Researcher: The target is a polyketide cyclase from Nocardioides: MVTFTVSVDFAQAPDAVFAYLGDPARRAAWQASLRTVELLTDGPTGVGTAWHDVTWPGVRPRMEITVFEPGVRWAERGTWHGLVVDLTLDFVANGAGTTVRATASTYAPGWRRPLGWGLGLLGPVAARDDLRRAARLLG

The starting nanobody, numbered sequentially along its chain, is: QLQLVESGGGLVQAGGSMRLSCAASGSIFVLMEGWHRQAPGKQRELVAAIVLGGTMYDDSVKGRFTISRDNTKNTVYLQMNSLKVEDTAVYYCARLSVIDDDLYFYWGQGTQVTVSS

Co-folded model of the target and the binder:
Amino acid sequence: MVTFTVSVDFAQAPDAVFAYLGDPARRAAWQASLRTVELLTDGPTGVGTAWHDVTWPGVRPRMEITVFEPGVRWAERGTWHGLVVDLTLDFVANGAGTTVRATASTYAPGWRRPLGWGLGLLGPVAARDDLRRAARLLG
Amino acid sequence: QLQLVESGGGLVQAGGSMRLSCAASGSIFVLMEGWHRQAPGKQRELVAAIVLGGTMYDDSVKGRFTISRDNTKNTVYLQMNSLKVEDTAVYYCARLSVIDDDLYFYWGQGTQVTVSS
């Protein structure tokens, strides 16, 4: 299991940041690897909302919201051919703004082990860059 | 269509060295490439891999084995030093490609490495 944590500051209050980052339809705007998302569920966004992240290389993990606490915490589980990534976003007020702390844990057994290792190496940079892009777009 | 051709196996005394080669025909994007081994009575296990330009080693070979790639020859190597009897196995090179989210595993035929005491 490989785990990393990154933090990025946003100028907006936690509810506003949560509304932006916690909307699957907006993911492709701030996540550089995503071409689009394909929703799999209907209804309001919440625990159990699921979609495919459609990446430029053609890798299409299934994503599902596992924690949905507006302005406080978002969590999602991504699965792809037995690889599992759990991502948690904590929204912590910081003056008038918000610090978003992203924690990712990867489970990559068997033949997936090199992928888990690679995600641990490259994931922090990619996550930080994506969150900084979101902060620029929101601000 | 990708074909993998292994070479370099054989018999070696404990403490010795050997280099395995895996040449690939065809030019496709690969997500990861590397070497696995299967000892008698055991399951096939990962030995070393290259993923997105980084290298990963199983703990049992770390410090003794080195994986490398020659992009101009489309060939992956496994340099095995300080060989132990426990390293005796059939070694398989492998590559993983992804097309439209489908997995395509490509395996060589395997090459026997025997380490004698």
């Amino acid at each position: 299991m490989v785990t990393f944590t990154v933090s990025v500051d946003f100028a907006q209050a936690p509810d506003a940041v949560f509304a932006y980052l916690g909307d699957p339809a907006r993911r492709a705007a701030w996540q550089a690897s995503l071409r689009t998302v394909e929703l799999l569920t209907d209804g309001p966004t919440g625990v159990g909302t699921a979609w495919h992240d459609v990446t430029w290389p053609g890798v299409r993990p299934r994503m599902e919201i596992t924690v949905f606490e507006p302005g406080v915490r978002w969590a999602e589980r991504g699965t792809w051919h037995g690889l599992v990534v759990d991502l948690t976003l904590d929204f912590v007020a910081n003056g008038a703004g918000t610090t978003v702390r992203a924690t990712a844990s990867t489970y990559a057994p068997g033949w997936r082990r090199p992928l888990g290792w690679g995600l641990g190496l490259l994931g922090p940079v990619a996550a930080r860059d994506d969150l900084r892009r979101a902060a620029r777009l929101l601000g | 269509q990708l074909q993998l051709v292994e070479s370099g196996g054989g018999l070696v005394q404990a403490g010795g060295s050997m280099r395995l080669s895996c040449a690939a025909s065809g030019s496709i994007f690969v997500l990861m490439e590397g070497w696995h081994r299967q000892a008698p009575g055991k399951q096939r296990e990962l030995v070393a891999a290259i993923v997105l330009g980084g290298t990963m080693y199983d703990d049992s070979v770390k410090g003794r084995f080195t994986i490398s790639r020659d992009n101009t020859k489309n060939t992956v190597y496994l340099q095995m030093n300080s060989l132990k009897v426990e390293d005796t196995a059939v070694y398989y090179c492998a590559r993983l490609s992804v097309i439209d989210d489908d997995l395509y595993f490509y395996w060589g035929q395997g090459t026997q490495v025997t380490v004698s005491s």

Modeller: All structures and binding outcomes here are predictions, with no affinity measurements behind them.

Researcher: The first round mutates the nanobody with Met32→Phe/Leu52→Ile/Leu96→Phe, in CDR1, CDR2 and CDR3 respectively. What happens?

Modeller: Predicted binding is about the same, so the starting design remains the baseline. Like the methionine, Phe32 rests against the target's Trp111, Pro114 and Leu115. Ile52 still meets target Leu122 and Phe96 still meets Trp111, while binder Val51 loses touch with Leu115. This nonpolar surface seems to accept other hydrophobic side chains, though individual gains and losses could be cancelling.

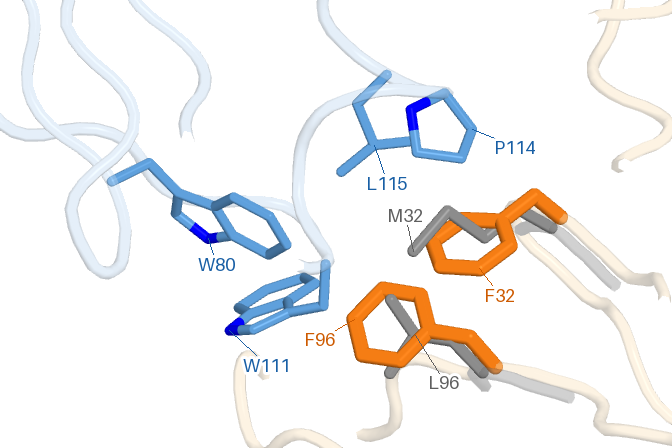
Met32→Phe/Leu96→Phe, with old side chains in gray, new ones in orange, and target Trp80, Trp111, Pro114 and Leu115 in blue. Dashes in these pictures mark polar contacts in a single prediction; some don't hold up in repeat predictions, and the text doesn't count them.

Researcher: What about Asp101→Phe/Leu103→Gln, both in CDR3?

Modeller: That is predicted to diminish binding sharply, and the model cannot place the nanobody reliably. In the baseline, Asp101 hydrogen-bonds with the target's Gly58, Arg60, Trp80 and His81, partly through its own backbone, and Leu103 lies against Trp80, His81 and Trp111. Phenylalanine cannot supply aspartate's side-chain hydrogen bonds, and glutamine is a polar substitute on an aromatic patch. Either could be responsible.

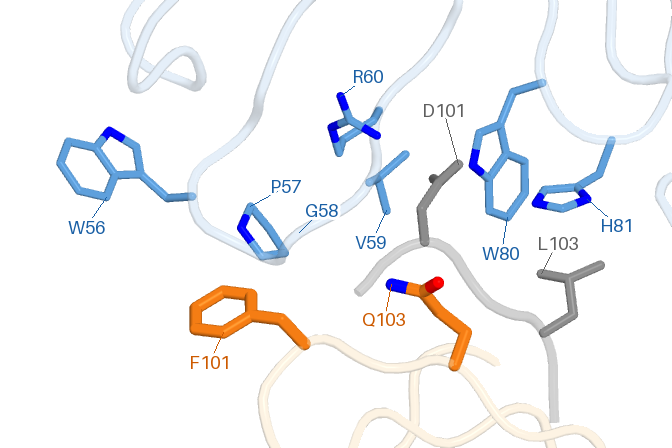
Asp101→Phe/Leu103→Gln overlaid on the baseline pose, near target Gly58, Arg60, Trp80 and His81.

Researcher: And Asp58→Gln/Val98→Leu, in CDR2 and CDR3?

Modeller: By the model, this variant is far less likely to bind, and its position is uncertain. Binder Asp58 normally forms a salt bridge with Arg113 on the target's helix, while Val98 fits against target Val59 and Trp80. Glutamine removes the charge and leucine may crowd its site, but the effects cannot be separated.

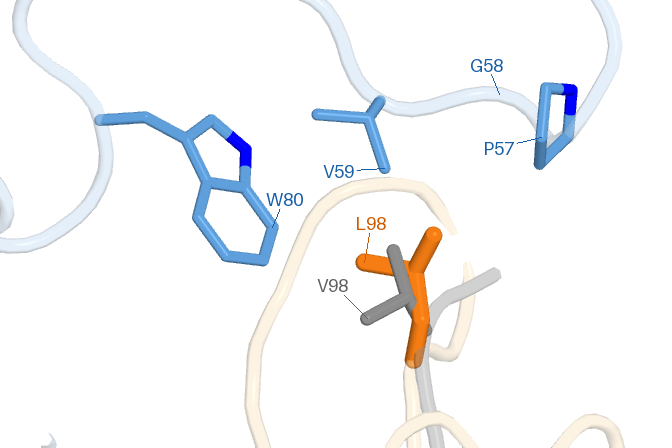
Val98→Leu beside target Pro57, Gly58, Val59 and Trp80.

Researcher: How does Leu52→Phe/Leu103→Phe/Phe105→Leu fare, across CDR2 and CDR3?

Modeller: It leaves predicted binding essentially unchanged, and the baseline stays. Phe52 reaches target Gly118 as well as Leu122, Phe103 keeps the leucine's aromatic partners, and Leu105 still touches Trp111. The binder's framework Leu46 also picks up target Arg113. Preserving hydrophobic character apparently preserves the fit, but the added contacts bring no net benefit.

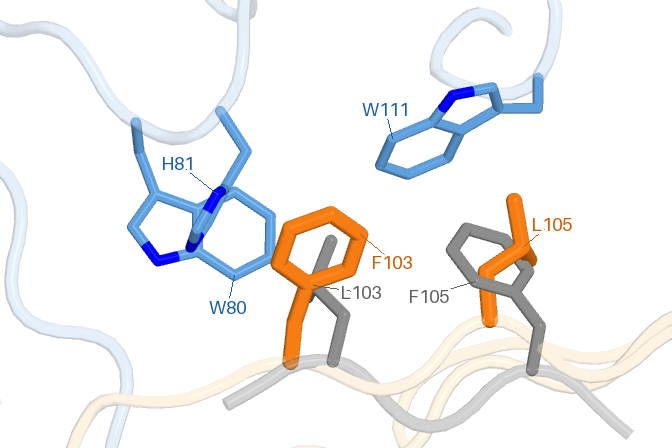
Leu103→Phe/Phe105→Leu with target Trp80, His81 and Trp111.

Researcher: What does Asp101→Gly/Leu103→Asn/Phe105→Arg do in CDR3?

Modeller: Predicted binding is much weaker, with no dependable bound structure. Glycine removes the hydrogen-bonding side chain at 101 and may loosen the loop. Asparagine and arginine put polar groups where leucine and phenylalanine cover the target's aromatic rings. Any of these could contribute.

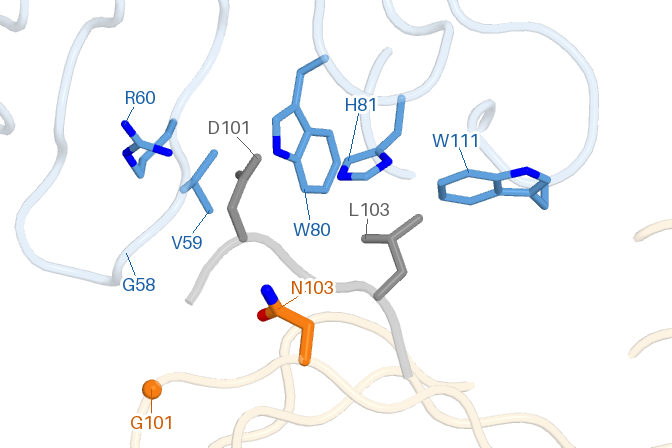
Asp101→Gly/Leu103→Asn superimposed on the baseline pose, with target Arg60, Trp80, His81 and Trp111.

Researcher: What comes of Val51→Ile in CDR2?

Modeller: The nanobody is about as likely to bind, by the model, so the mutation is not kept. Valine touches Pro114 and Leu115 on the target's helix, and isoleucine, one carbon larger, also reaches Trp117. There seems to be room for the extra bulk but little reward for it.

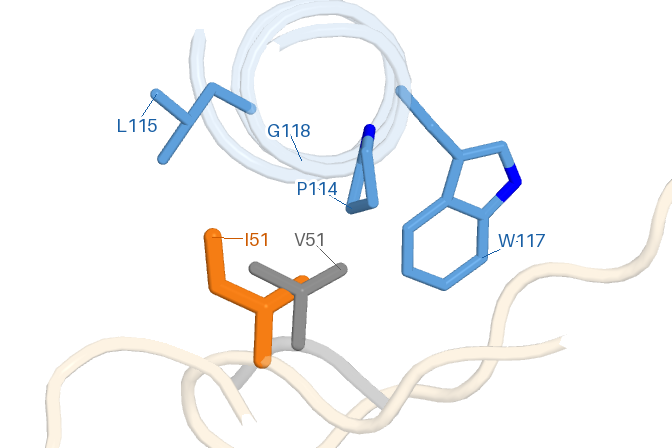
Val51→Ile beside target Pro114, Leu115, Trp117 and Gly118.

Researcher: How about Gly54→Phe/Leu96→Phe/Asp101→Arg?

Modeller: The combination is predicted to diminish binding greatly, and no convincing complex emerges. Gly54, in CDR2, has no persistent target contact in the baseline, and Phe96 is tolerated against target Trp111 in the first round. That casts suspicion on Arg101, which would put a long, positive side chain beside the target's Arg60. Replacing a glycine could also strain CDR2, however.

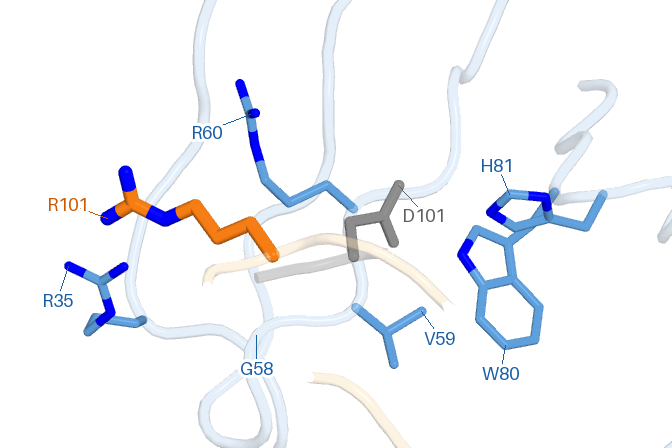
Asp101→Arg with target Arg35, Gly58, Arg60, Trp80 and His81.

Researcher: And the neighbouring CDR3 mutations Asp100→Leu/Asp101→Gln?

Modeller: Binding is far less likely, by the model, which finds no trustworthy placement. Asp100 only grazes target Gly58, so the disruption more plausibly comes from position 101. Glutamine can form hydrogen bonds, but it is longer and uncharged, so polarity alone may not be enough there.

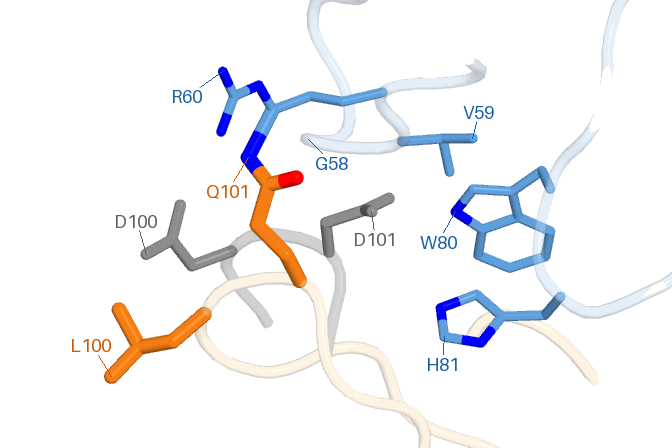
Asp100→Leu/Asp101→Gln near target Gly58, Val59, Arg60, Trp80 and His81.

Researcher: Staying in CDR3, what about Leu96→Arg/Asp101→Leu/Leu103→Val?

Modeller: Predicted binding is far weaker, and the arrangement is too uncertain to read contacts from. Leucine resembles aspartate in shape but lacks its hydrogen-bonding group. Valine would have less reach toward the target's aromatic patch, and Arg96 would bring a positive charge near target Trp111 and Arg112. Each is a possible cause.

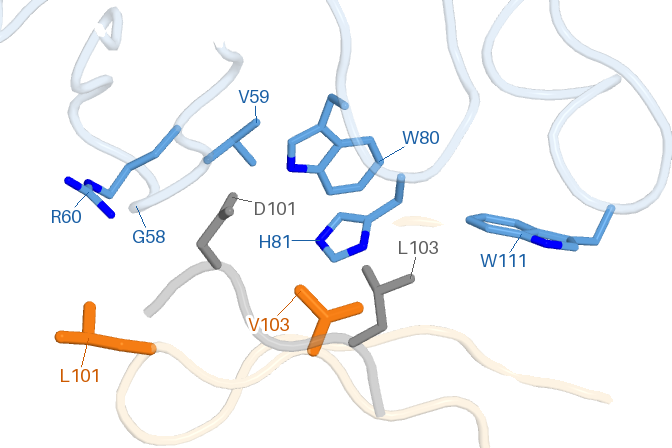
Asp101→Leu/Leu103→Val mapped onto the baseline pose, with target Arg60, Trp80, His81 and Trp111.

Researcher: What happens with Met32→Ile/Val51→Gly, in CDR1 and CDR2?

Modeller: This pair is predicted to diminish binding severely, leaving the binding mode unresolved. Both original residues cover the target's Pro114 and Leu115, and Met32 also meets Trp111. Glycine probably leaves a gap over the helix, while isoleucine, branched near the backbone, may not fit where flexible methionine does.

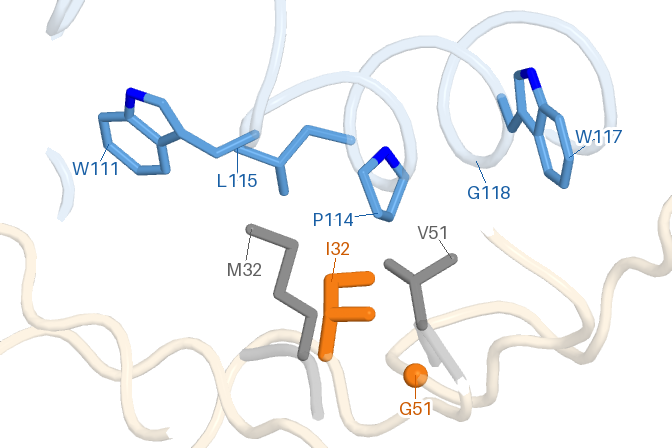
Met32→Ile/Val51→Gly beside target Trp111, Pro114, Leu115 and Trp117.

Researcher: And Phe105→Pro in CDR3?

Modeller: Predicted binding is weaker, so the starting design is still the baseline. Proline touches target Trp111, as phenylalanine does, but contacts shift elsewhere. Binder Leu103 loses Trp111, and Asp58 loses its salt bridge to Arg113. Binder Leu52 gains target Gly118 and Leu119, and Leu96 gains Leu115, apparently without compensating. Proline's smaller ring and constrained backbone may change how the nanobody sits.

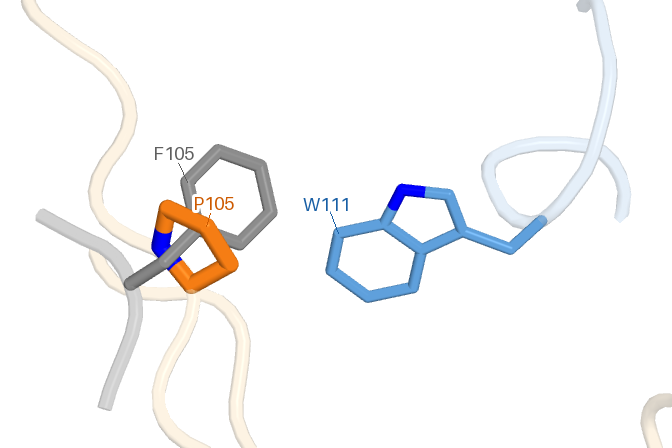
Phe105→Pro next to target Trp111.

Researcher: What does Leu52→Ile do by itself?

Modeller: It is predicted to boost binding, and becomes the new baseline. The contacts do not explain why: either side chain meets target Leu122, and binder Leu31 loses its contact with Leu115. The same mutation is part of the neutral first round, so its companions there may mask the benefit.

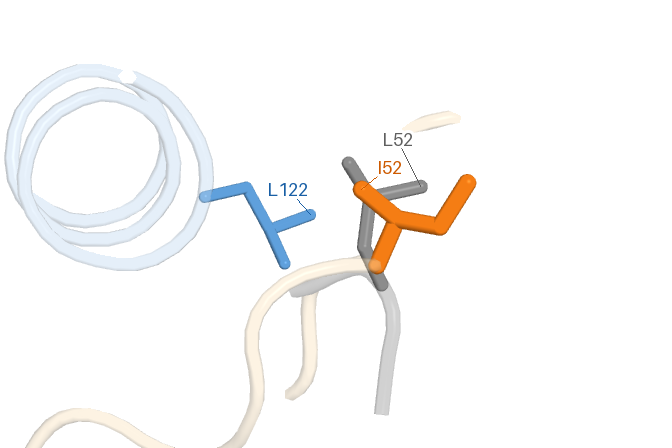
Leu52→Ile next to target Leu122.

Researcher: With Ile52 in place, how does Leu96→Asp/Phe105→Pro fare?

Modeller: The model rates this design more likely to bind, and both CDR3 mutations join the baseline. Asp96 keeps leucine's contact with target Trp111 and adds a salt bridge to Arg112, while Pro105 stays against Trp111. Binder Leu103 trades Trp111 for Arg112, Met32 also reaches Arg112, and framework His36 now meets Trp111.

The new charge pair is a plausible reason, since proline alone is unfavorable in the starting design. But Asp96 never appears without Pro105, so the two may work together.

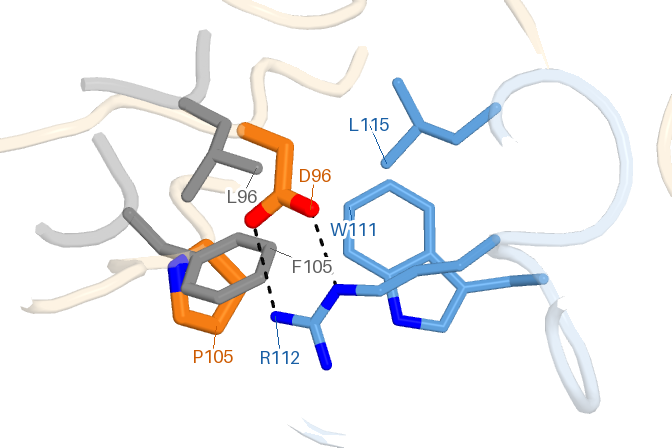
Leu96→Asp/Phe105→Pro with target Trp111, Arg112 and Leu115.

Researcher: What about Asp100→Gly in CDR3?

Modeller: Predicted binding holds steady, and the baseline is unchanged. Either residue only brushes the target's loop at Gly58 and Val59, which suggests that this aspartate contributes little.

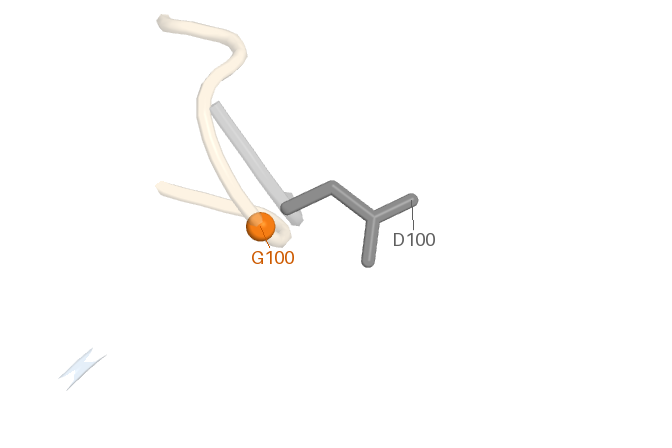
Asp100→Gly, with no target residue near enough to show.

Researcher: And Leu31→Ile/Met32→Tyr/Asp100→Gly, combining that mutation with two in CDR1?

Modeller: Predicted binding is stronger, and all three are carried forward. Ile31 keeps leucine's contacts with target Trp80 and Leu115. Tyr32 retains methionine's packing against Trp111, Pro114 and Leu115, gives up Arg112, and adds a hydrogen bond to the backbone of Trp111. Gly100 only skims target Pro57, Gly58 and Val59, while binder Asp101 gains a backbone hydrogen bond to Trp80.

Tyrosine offers a ring for packing and a hydroxyl for hydrogen bonding, which may explain the gain. Gly100 alone is neutral, but it or Ile31 could help in this combination.

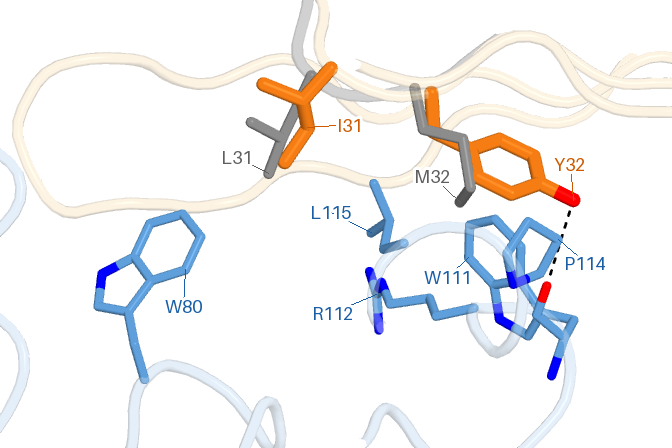
Leu31→Ile/Met32→Tyr among target Trp80, Trp111, Arg112, Pro114 and Leu115.

Researcher: Which design is best overall?

Modeller: The one carrying Leu31→Ile/Met32→Tyr/Leu52→Ile/Leu96→Asp/Asp100→Gly/Phe105→Pro, whose predicted binding is far stronger than the starting design's and whose interface is modelled with confidence.

Its sequence is: QLQLVESGGGLVQAGGSMRLSCAASGSIFVIYEGWHRQAPGKQRELVAAIVIGGTMYDDSVKGRFTISRDNTKNTVYLQMNSLKVEDTAVYYCARDSVIGDDLYPYWGQGTQVTVSS

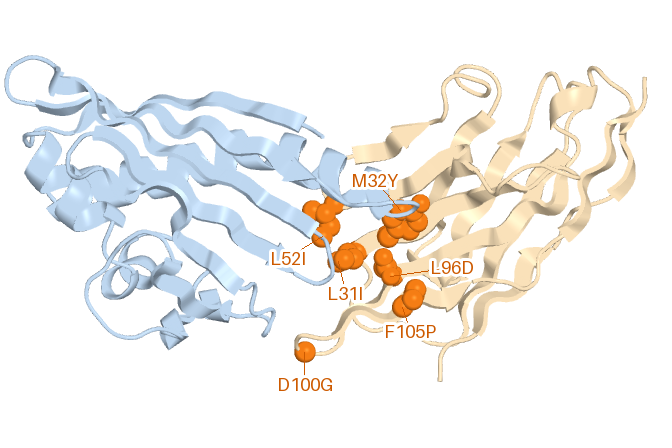
The whole final complex, with the target in pale blue, the binder in pale orange and the mutated side chains as orange spheres.

Researcher: So what does this target want from a binder?

Modeller: The predictions favor hydrophobic cover for the target's Trp80, Trp111 and the helix from Pro114 to Leu122. The binder provides it through Ile31, Tyr32, Val51, Ile52, Met56, Val98, Leu103 and Pro105, helped by framework residues. Only Ile52 improves predicted binding as a single mutation.

They also favor a few well-placed polar groups on the binder: Asp101 hydrogen-bonding to target Arg60, Trp80 and His81, Asp96 paired with Arg112, and Tyr32 bonded to the backbone of Trp111. Position 100 seems to need no side chain.

Above all, the predictions argue against replacing Asp101. Every variant lacking it fares far worse, although each carries other mutations too. With the same caveat, they discourage polar or smaller residues at binder position 103, glycine at 51 and arginine at 96 or 105, along with the pairing of Gln58 and Leu98. Proline at 105 is favored only alongside Asp96 and Ile52, and extra hydrophobic bulk by itself shows no predicted advantage.